# Replacements in a nanobody against 4-oxalocrotonate tautomerase

The target is 4-oxalocrotonate tautomerase from Cyanophyceae.

Target sequence: MPLINIRTVKGLLDEDKKQELYQRITELMVEIEGGGDPDFKKYVWILLEEHDASDWSISGVTLTEQTVREIKGKLV

Starting nanobody, numbered sequentially along its chain: QVQLQESGGGLVQAGGSLRLSCAASGSIPKYSLLTWYRQAPGKQREWVATMSSTGTINYASSVEGRFTLSRDNAKNTVYLQMNSLKPEDTAVYYCNLWQGSADYWGQGTQVTVSS

In silico complex, binder last:
Amino acid sequence: MPLINIRTVKGLLDEDKKQELYQRITELMVEIEGGGDPDFKKYVWILLEEHDASDWSISGVTLTEQTVREIKGKLV
Amino acid sequence: QVQLQESGGGLVQAGGSLRLSCAASGSIPKYSLLTWYRQAPGKQREWVATMSSTGTINYASSVEGRFTLSRDNAKNTVYLQMNSLKPEDTAVYYCNLWQGSADYWGQGTQVTVSS
Repeated sequence: MPLINIRTVKGLLDEDKKQELYQRITELMVEIEGGGDPDFKKYVWILLEEHDASDWSISGVTLTEQTVREIKGKLV
Repeated sequence: QVQLQESGGGLVQAGGSLRLSCAASGSIPKYSLLTWYRQAPGKQREWVATMSSTGTINYASSVEGRFTLSRDNAKNTVYLQMNSLKPEDTAVYYCNLWQGSADYWGQGTQVTVSS
């Protein structure tokens, strides 16, 4: 039973984007692991974890709210 | 709310062809998985073919090479072209659309293949 654990920064995904993400990942797993059999979707588990920017340290650098705003500003 | 309507079933001799249609109406979701199933009397429902949101198509091994799934986006209709039909293809064929927590089903269309 595949588990897809998604850990990301808070502020980039609204509710509509989350639902799209779940749908499309589930379809991908049905295709690749399930051989296209839609019954496979019952074995696909997705856990989304959103964390504040300050909870991220990347190569010794702590992310900030400005980092999130800059990324979101480039997304249309 | 999505409504699905199957059509195109009927009686055909072995080796013949039929094209089934699944027409969708109502509030059709942007991303969904569309599947044809079939069920013969006294048997469990069997997966036949699936079209993903990106248009990727997969077939059950029992029908691959004989059945072709296609769609007409202008009509919100998916077609199952069934060639080289065999008596074991006899079943009620159902169209299903899945998105999130919702499963929508058509009423089914009977396909009968005589020897």

All structures and effects on binding described here are computed predictions, not laboratory measurements.

## T50G + N58L

Problem: In the binder's CDR2, T50 hydrogen-bonds to the backbone of target G36, and N58 rests against that glycine. Could T50G + N58L boost binding?

Solution: No, it is predicted to reduce binding, so the starting design remains the incumbent, the best so far. The mutant cannot be placed reliably on the target. Losing the threonine hydroxyl plausibly removes an anchor, though either replacement could be responsible.

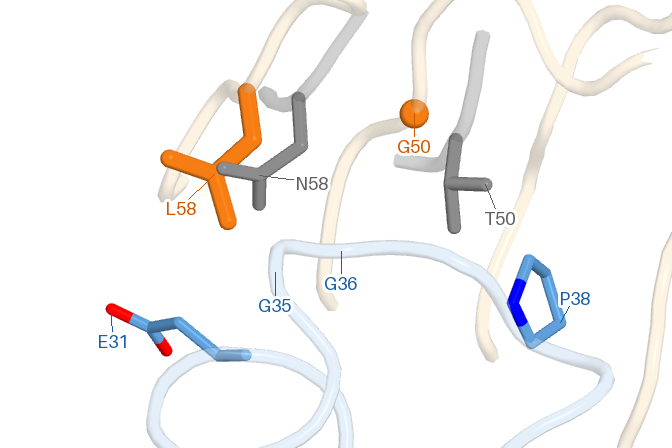
T50G + N58L near target E31, G35, G36 and P38, with old side chains gray, new ones orange and target residues blue. These views use one predicted model apiece and draw its polar contacts as dashes; only those that persist from model to model count as bonds in the text.

## S32N + L33M + S52Y

Problem: In CDR1, S32 grazes target Q23 and E27, while L33 lies against target E27 and P38. In CDR2, S52 just reaches that same E27. Does S32N + L33M + S52Y bind less well than the incumbent?

Solution: No, it is predicted to bind better and becomes the incumbent. N32 remains peripheral, but M33 adds target V30 and K41, and Y52 covers target E27, V30 and E31. Framework W47 gains a hydrogen bond to the target's G36 backbone, and CDR3's D103 a salt bridge to target K41. The longer side chains probably fill space along the target helix.

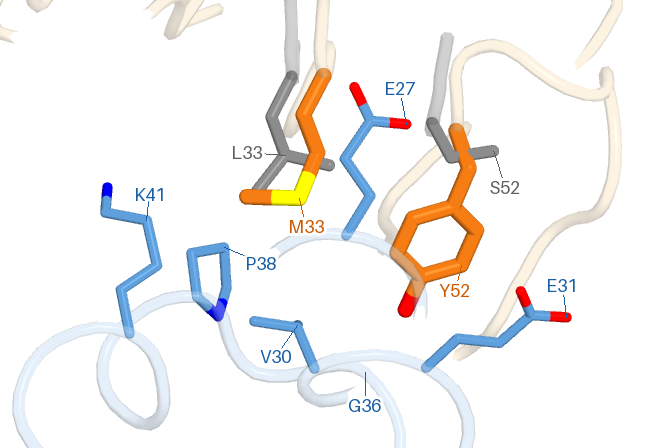
L33M + S52Y beside target E27, V30, E31, P38 and K41.

## T50I + T56I + N58G

Problem: In CDR2, T50 and T56 hydrogen-bond to target G36 and E31 respectively, and N58 contacts target G35 and G36. Would you expect T50I + T56I + N58G to push affinity up or down?

Solution: Down, in the prediction. I50 meets target P38 but offers no hydroxyl, I56 only skims target E31, and G58 makes no lasting contact. Binder Y31 and M33 also lose some packing. The polar CDR2 side chains may help seat the whole binding face.

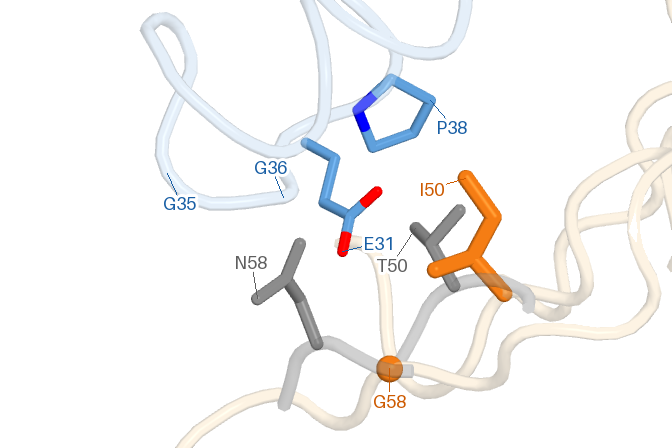
T50I + N58G near target E31, G35, G36 and P38.

## Y31I + Y52F + Q99Y

Problem: CDR1's Y31 lies against target E20 and R24, hydrogen-bonding to the former. Binder Y52 covers target E27, V30 and E31, and CDR3's Q99 touches target Q23. Does Y31I + Y52F + Q99Y make the binder stickier?

Solution: No, it is modelled as about equally sticky, and the incumbent stays. I31 contacts target E20, Q23 and R24, F52 keeps tyrosine's partners and adds target G36, and Y99 hardly reaches target Q23. Some contacts elsewhere slip, but neither original tyrosine hydroxyl appears essential.

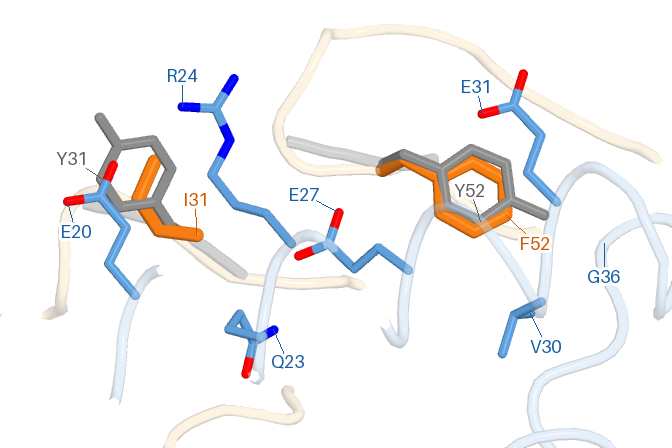
Y31I + Y52F along target E20, Q23, R24, E27, V30 and E31.

## N32E + S53R

Problem: Binder N32 brushes target Q23 and E27, while CDR2's S53 hydrogen-bonds to that glutamate through both backbone and side chain. Does N32E + S53R bind more tightly than the incumbent?

Solution: No, far less tightly by prediction, with no dependable binding arrangement. E32 may repel target E27, and arginine, despite its complementary charge, may not fit where serine sits.

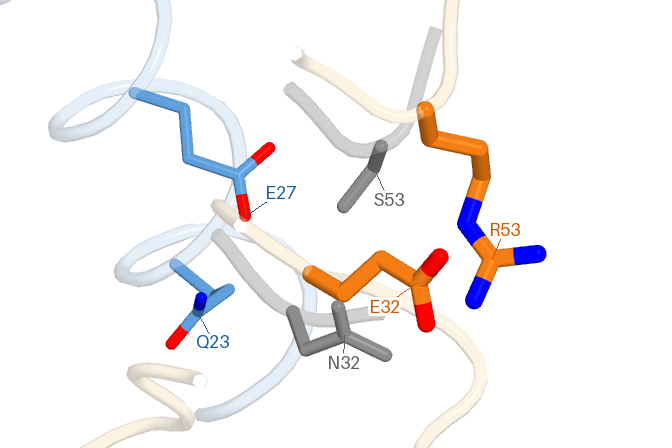
N32E + S53R beside target Q23 and E27.

## I28V + I57T

Problem: Neither I28 in CDR1 nor I57 in CDR2 touches the target consistently. Which direction does affinity move with I28V + I57T?

Solution: Predicted affinity moves upward, and this mutant becomes the incumbent. Neither new residue engages the target, so the contacts do not explain the gain.

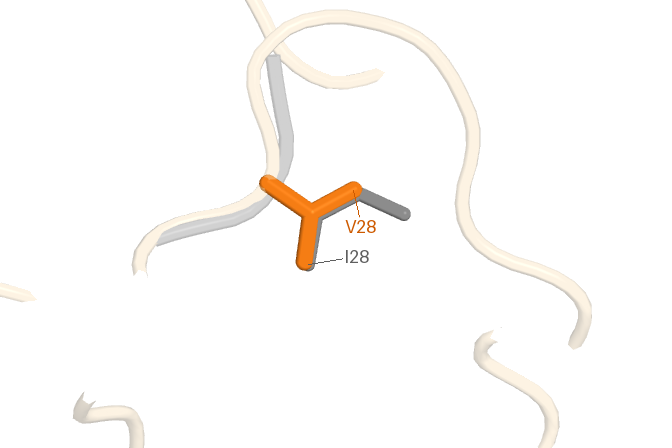
I28V, with no target residue near enough to draw.

## P29S + T56S

Problem: CDR1's P29 has no regular target partner, and binder T56 hydrogen-bonds to target E31. Could P29S + T56S boost binding?

Solution: No, predicted binding stays level, and the incumbent is kept. S56 preserves the hydrogen bond, suggesting that threonine's methyl group is dispensable. Binder Q99 loses its packing against target Q23 at no evident cost.

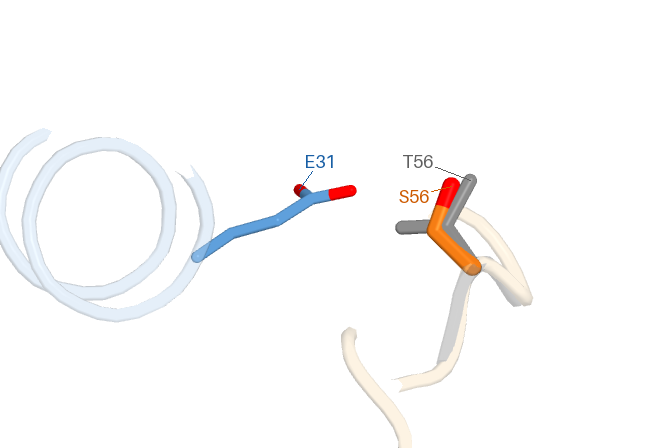
T56S beside target E31.

## L34M + T56S + S101D

Problem: CDR1's L34 and CDR3's S101 lack lasting target contacts, while binder T56 bonds to target E31. Does L34M + T56S + S101D bind less well than the incumbent?

Solution: No, about as well in the model, and the incumbent stays. M34 and D101 find no partners. Here S56 only grazes target E31, so that hydrogen bond seems to contribute little.

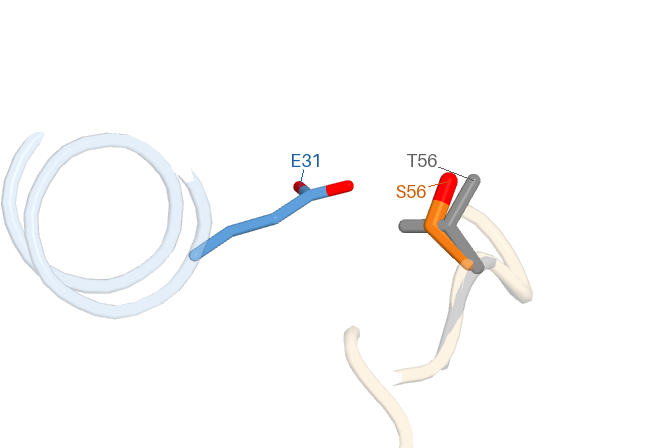
The T56S replacement with target E31.

## Y31N + Y52S + A102S

Problem: Binder Y31 contacts target E20 and R24, and binder Y52 spans target E27, V30 and E31. CDR3's A102 has no steady partner. In your view, does Y31N + Y52S + A102S push affinity up or down?

Solution: Down, as computed. N31 retains only packing against target E20, S52 scarcely reaches target E27, and S102 stays uninvolved. Binder M33, Y37 and W47 also shed contacts. Shrinking both tyrosines probably leaves too much of the helix uncovered.

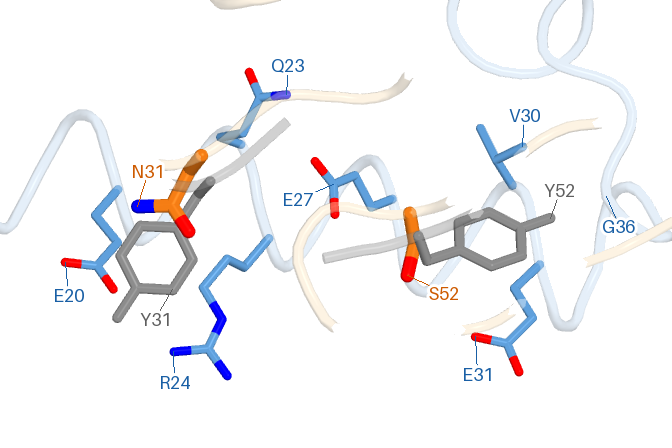
Y31N + Y52S along target E20, R24, E27, V30 and E31.

## Y31N + T50L + Y52R

Problem: Binder Y31 and T50 hydrogen-bond to target E20 and G36 respectively, while binder Y52 lies over target E27, V30 and E31. Does Y31N + T50L + Y52R make the binder stickier?

Solution: No, it is predicted to be far less sticky. R52 forms a salt bridge with target E31 but leaves target V30. L50 trades its hydrogen bond for contact with target P38, and N31 merely rests against target E20. A new charge pair apparently cannot repay the lost packing and hydrogen bonds.

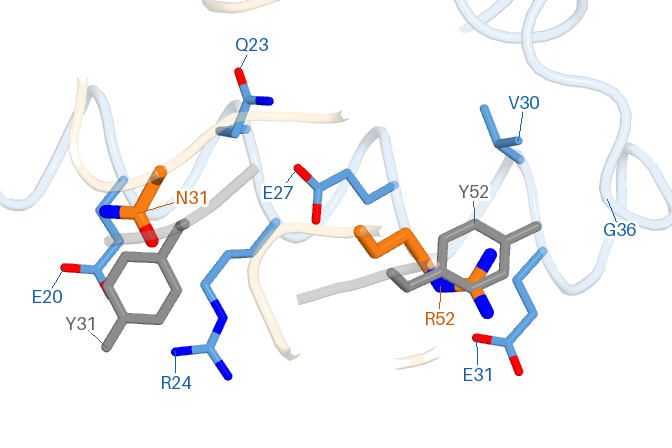
Y31N + Y52R near target E20, R24, E27, V30 and E31.

## Y31R + M33L + W98F

Problem: Binder Y31 meets target E20 and R24, and binder M33 touches target E27, V30, P38 and K41. CDR3's W98 lies against target Q23, T26 and K41, its backbone bonding to the glutamine. Does Y31R + M33L + W98F bind more tightly than the incumbent?

Solution: No, it is expected to bind far less tightly, and no trustworthy complex emerges. Leucine and phenylalanine may lack the reach to fill the interface's center, while R31 could repel target R24.

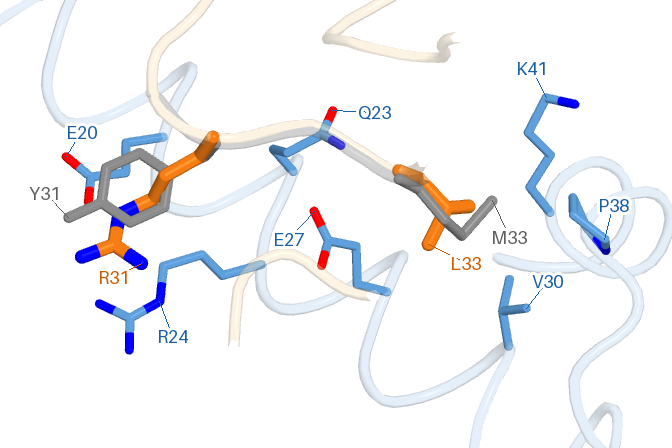
Y31R + M33L near target E20, R24, E27, V30, P38 and K41.

## M33I + T35A + W98E

Problem: CDR1's M33 and T35 both contact target P38, and binder W98 covers target Q23, T26 and K41. Which way does affinity move with M33I + T35A + W98E?

Solution: Sharply downward in the prediction, leaving the binder's placement uncertain. Glutamate could in principle pair with target K41, but it lacks tryptophan's broad ring. Together the replacements probably hollow out the central packing.

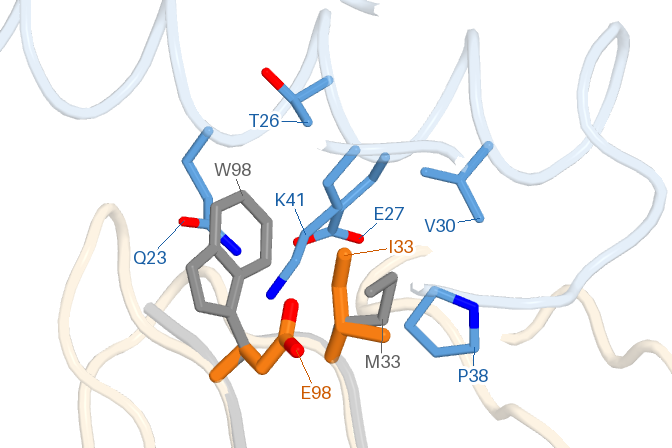
M33I + W98E, laid onto the incumbent's pose, near target Q23, T26, V30, P38 and K41.

## T56S + S101D

Problem: Binder T56 hydrogen-bonds to target E31, whereas binder S101 has no consistent partner. Could T56S + S101D boost binding?

Solution: No, computed binding stays level, and the incumbent remains. S56 brushes target E31, and D101 stays disengaged. The similar result with L34M included suggests that this third replacement is roughly neutral too.

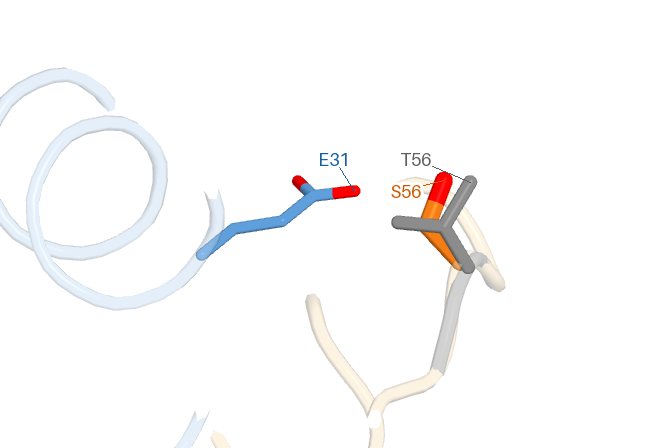
T56S next to target E31.

## N32H + T35Y + W98Q

Problem: Binder N32 skims target Q23 and E27, binder T35 meets target P38, and binder W98 covers target Q23, T26 and K41. Does N32H + T35Y + W98Q bind less well than the incumbent?

Solution: Yes, far less well by prediction, with no reliable structure to inspect. Tyrosine may crowd target P38, and glutamine gives up the aromatic surface. All three mutants replacing W98 fare badly, although none changes it alone.

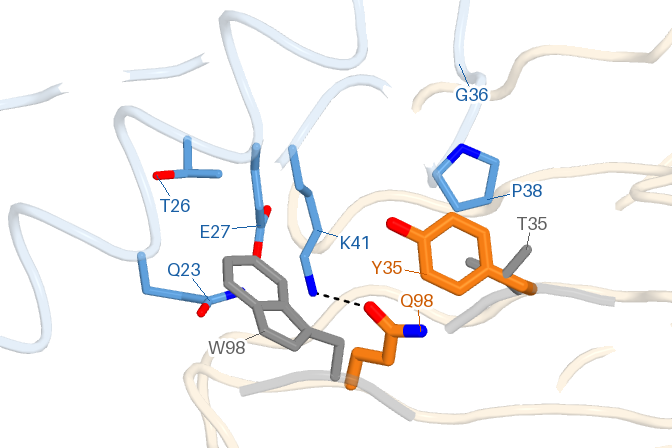
T35Y + W98Q near target Q23, T26, P38 and K41.

## Y52E + N58F + D103G

Problem: Binder Y52 covers target E27, V30 and E31, binder N58 adjoins target G35 and G36, and binder D103 pairs with target K41. Would you say Y52E + N58F + D103G pushes affinity up or down?

Solution: Far down, according to the model, which finds no convincing placement. E52 would put negative charge between two target glutamates, and G103 cannot form the salt bridge. Phenylalanine may also fit poorly against the glycine loop.

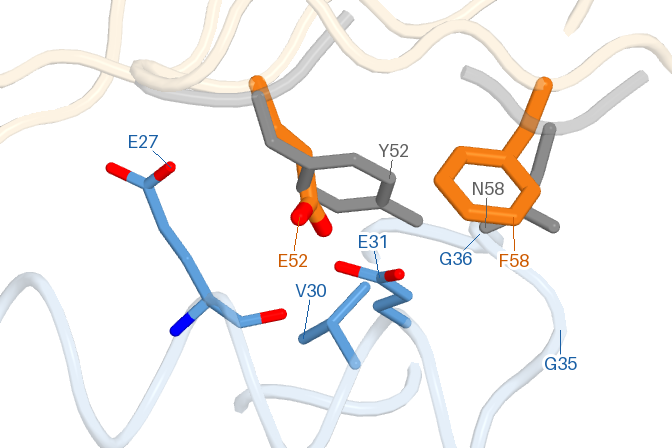
Y52E + N58F beside target E27, V30, E31, G35 and G36.

## Y52L + S53T + N58R

Problem: In CDR2, Y52 spans target E27, V30 and E31, S53 bonds to target E27, and N58 touches target G35 and G36. Does Y52L + S53T + N58R make the binder stickier?

Solution: No, less sticky, as modelled. T53 preserves serine's hydrogen bonds. R58 keeps the loop contacts and forms a salt bridge with target E31, while binder T56 loses its hydrogen bond there. L52 reaches only that glutamate, making the missing ring a plausible cause.

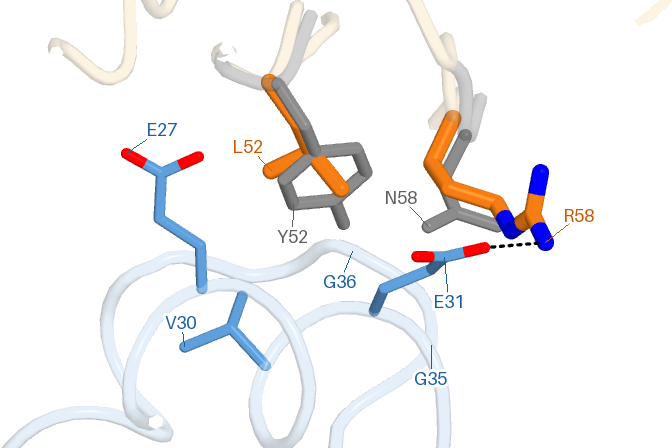
Y52L + N58R beside target E27, V30, E31, G35 and G36.

## Y31V + Y52S + A102S

Problem: Binder Y31 engages target E20 and R24, binder Y52 covers target E27, V30 and E31, and binder A102 is uninvolved. Does Y31V + Y52S + A102S bind more tightly than the incumbent?

Solution: No, less tightly in the prediction. V31 contacts target E20, Q23 and R24, S52 only grazes target E27, and S102 finds no partner. Valine packs like the isoleucine tolerated earlier, so suspicion falls mainly on Y52S.

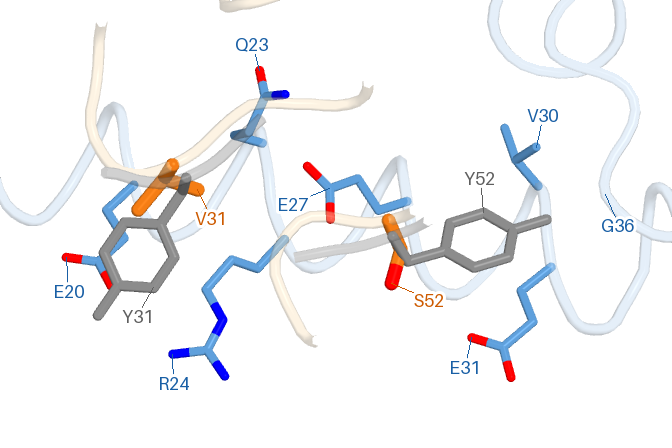
Y31V + Y52S along target E20, Q23, R24, E27, V30 and E31.

## Y31I + M33L + Y52S

Problem: Binder Y31 and Y52 lie along the target helix between E20 and E31, while binder M33 links that helix to target P38 and K41. Which direction does affinity move with Y31I + M33L + Y52S?

Solution: Predicted affinity moves steeply downward. I31 touches target E20 and Q23, L33 keeps only target E27, and S52 hardly reaches that glutamate. The drop exceeds those of the other Y52S mutants, hinting that methionine's reach matters, though M33L is not isolated.

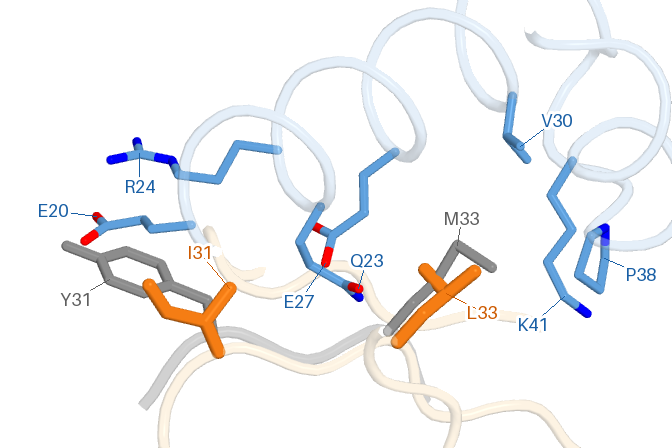
Y31I + M33L near target E20, Q23, E27, V30, P38 and K41.

## P29S + T56S + G100K

Problem: Binder P29 has no steady partner, binder T56 bonds to target E31, and CDR3's G100 hydrogen-bonds through its backbone to target Q23. Could P29S + T56S + G100K boost binding?

Solution: Yes, it is predicted to boost binding and becomes the incumbent. S56 and K100 preserve those bonds, S29 stays uninvolved, and binder Q99 loses its packing against target Q23. Since P29S + T56S alone is neutral, the gain points to G100K in this background. The contacts do not explain it, though lysine might benefit from longer-range attraction to the glutamate-rich helix.

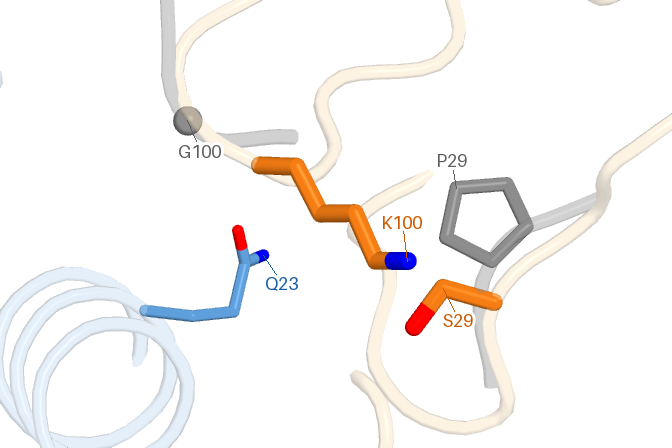
P29S + G100K with target Q23.

## The resulting design

The best design carries S32N + L33M + S52Y, I28V + I57T and P29S + T56S + G100K. It is predicted to bind far better than the start, with moderate confidence in the modelled interface.

Final sequence: QVQLQESGGGLVQAGGSLRLSCAASGSVSKYNMLTWYRQAPGKQREWVATMYSTGSTNYASSVEGRFTLSRDNAKNTVYLQMNSLKPEDTAVYYCNLWQKSADYWGQGTQVTVSS

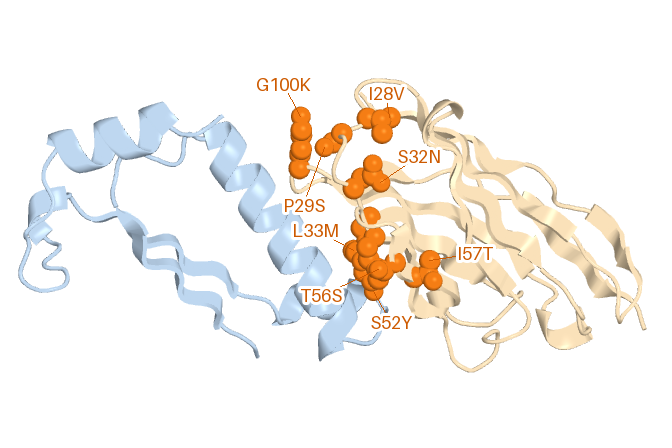
The final complex, with the target pale blue, the binder pale orange and side chains that differ from the start as orange spheres.

## What this target wants from a binder

The predictions favor broad packing over the target's E20–E31 helix and the neighboring P38 and K41. On the binder, that means a long, flexible methionine at 33, an aromatic ring at 52 and tryptophan at 98. T35 and framework Y37 and W47 surround target P38. Position 31 appears more forgiving, accepting tyrosine or isoleucine when 52 stays aromatic.

Around this center, the predictions favor small polar side chains: threonine at 50 for the target's G36 backbone, serine at 53 for target E27, serine or threonine at 56 near target E31, and asparagine at 58 against the glycine loop. In CDR3, they favor lysine at 100 and retain aspartate at 103 opposite target K41.

They disfavor shrinking the central side chains, making 50 nonpolar, adding bulk at 35 or 53, and placing acids near target E27 and E31. New salt bridges to target E31 do not rescue mutants that give up the ring at 52. Most of these preferences are inferred from grouped replacements, so individual contributions remain uncertain.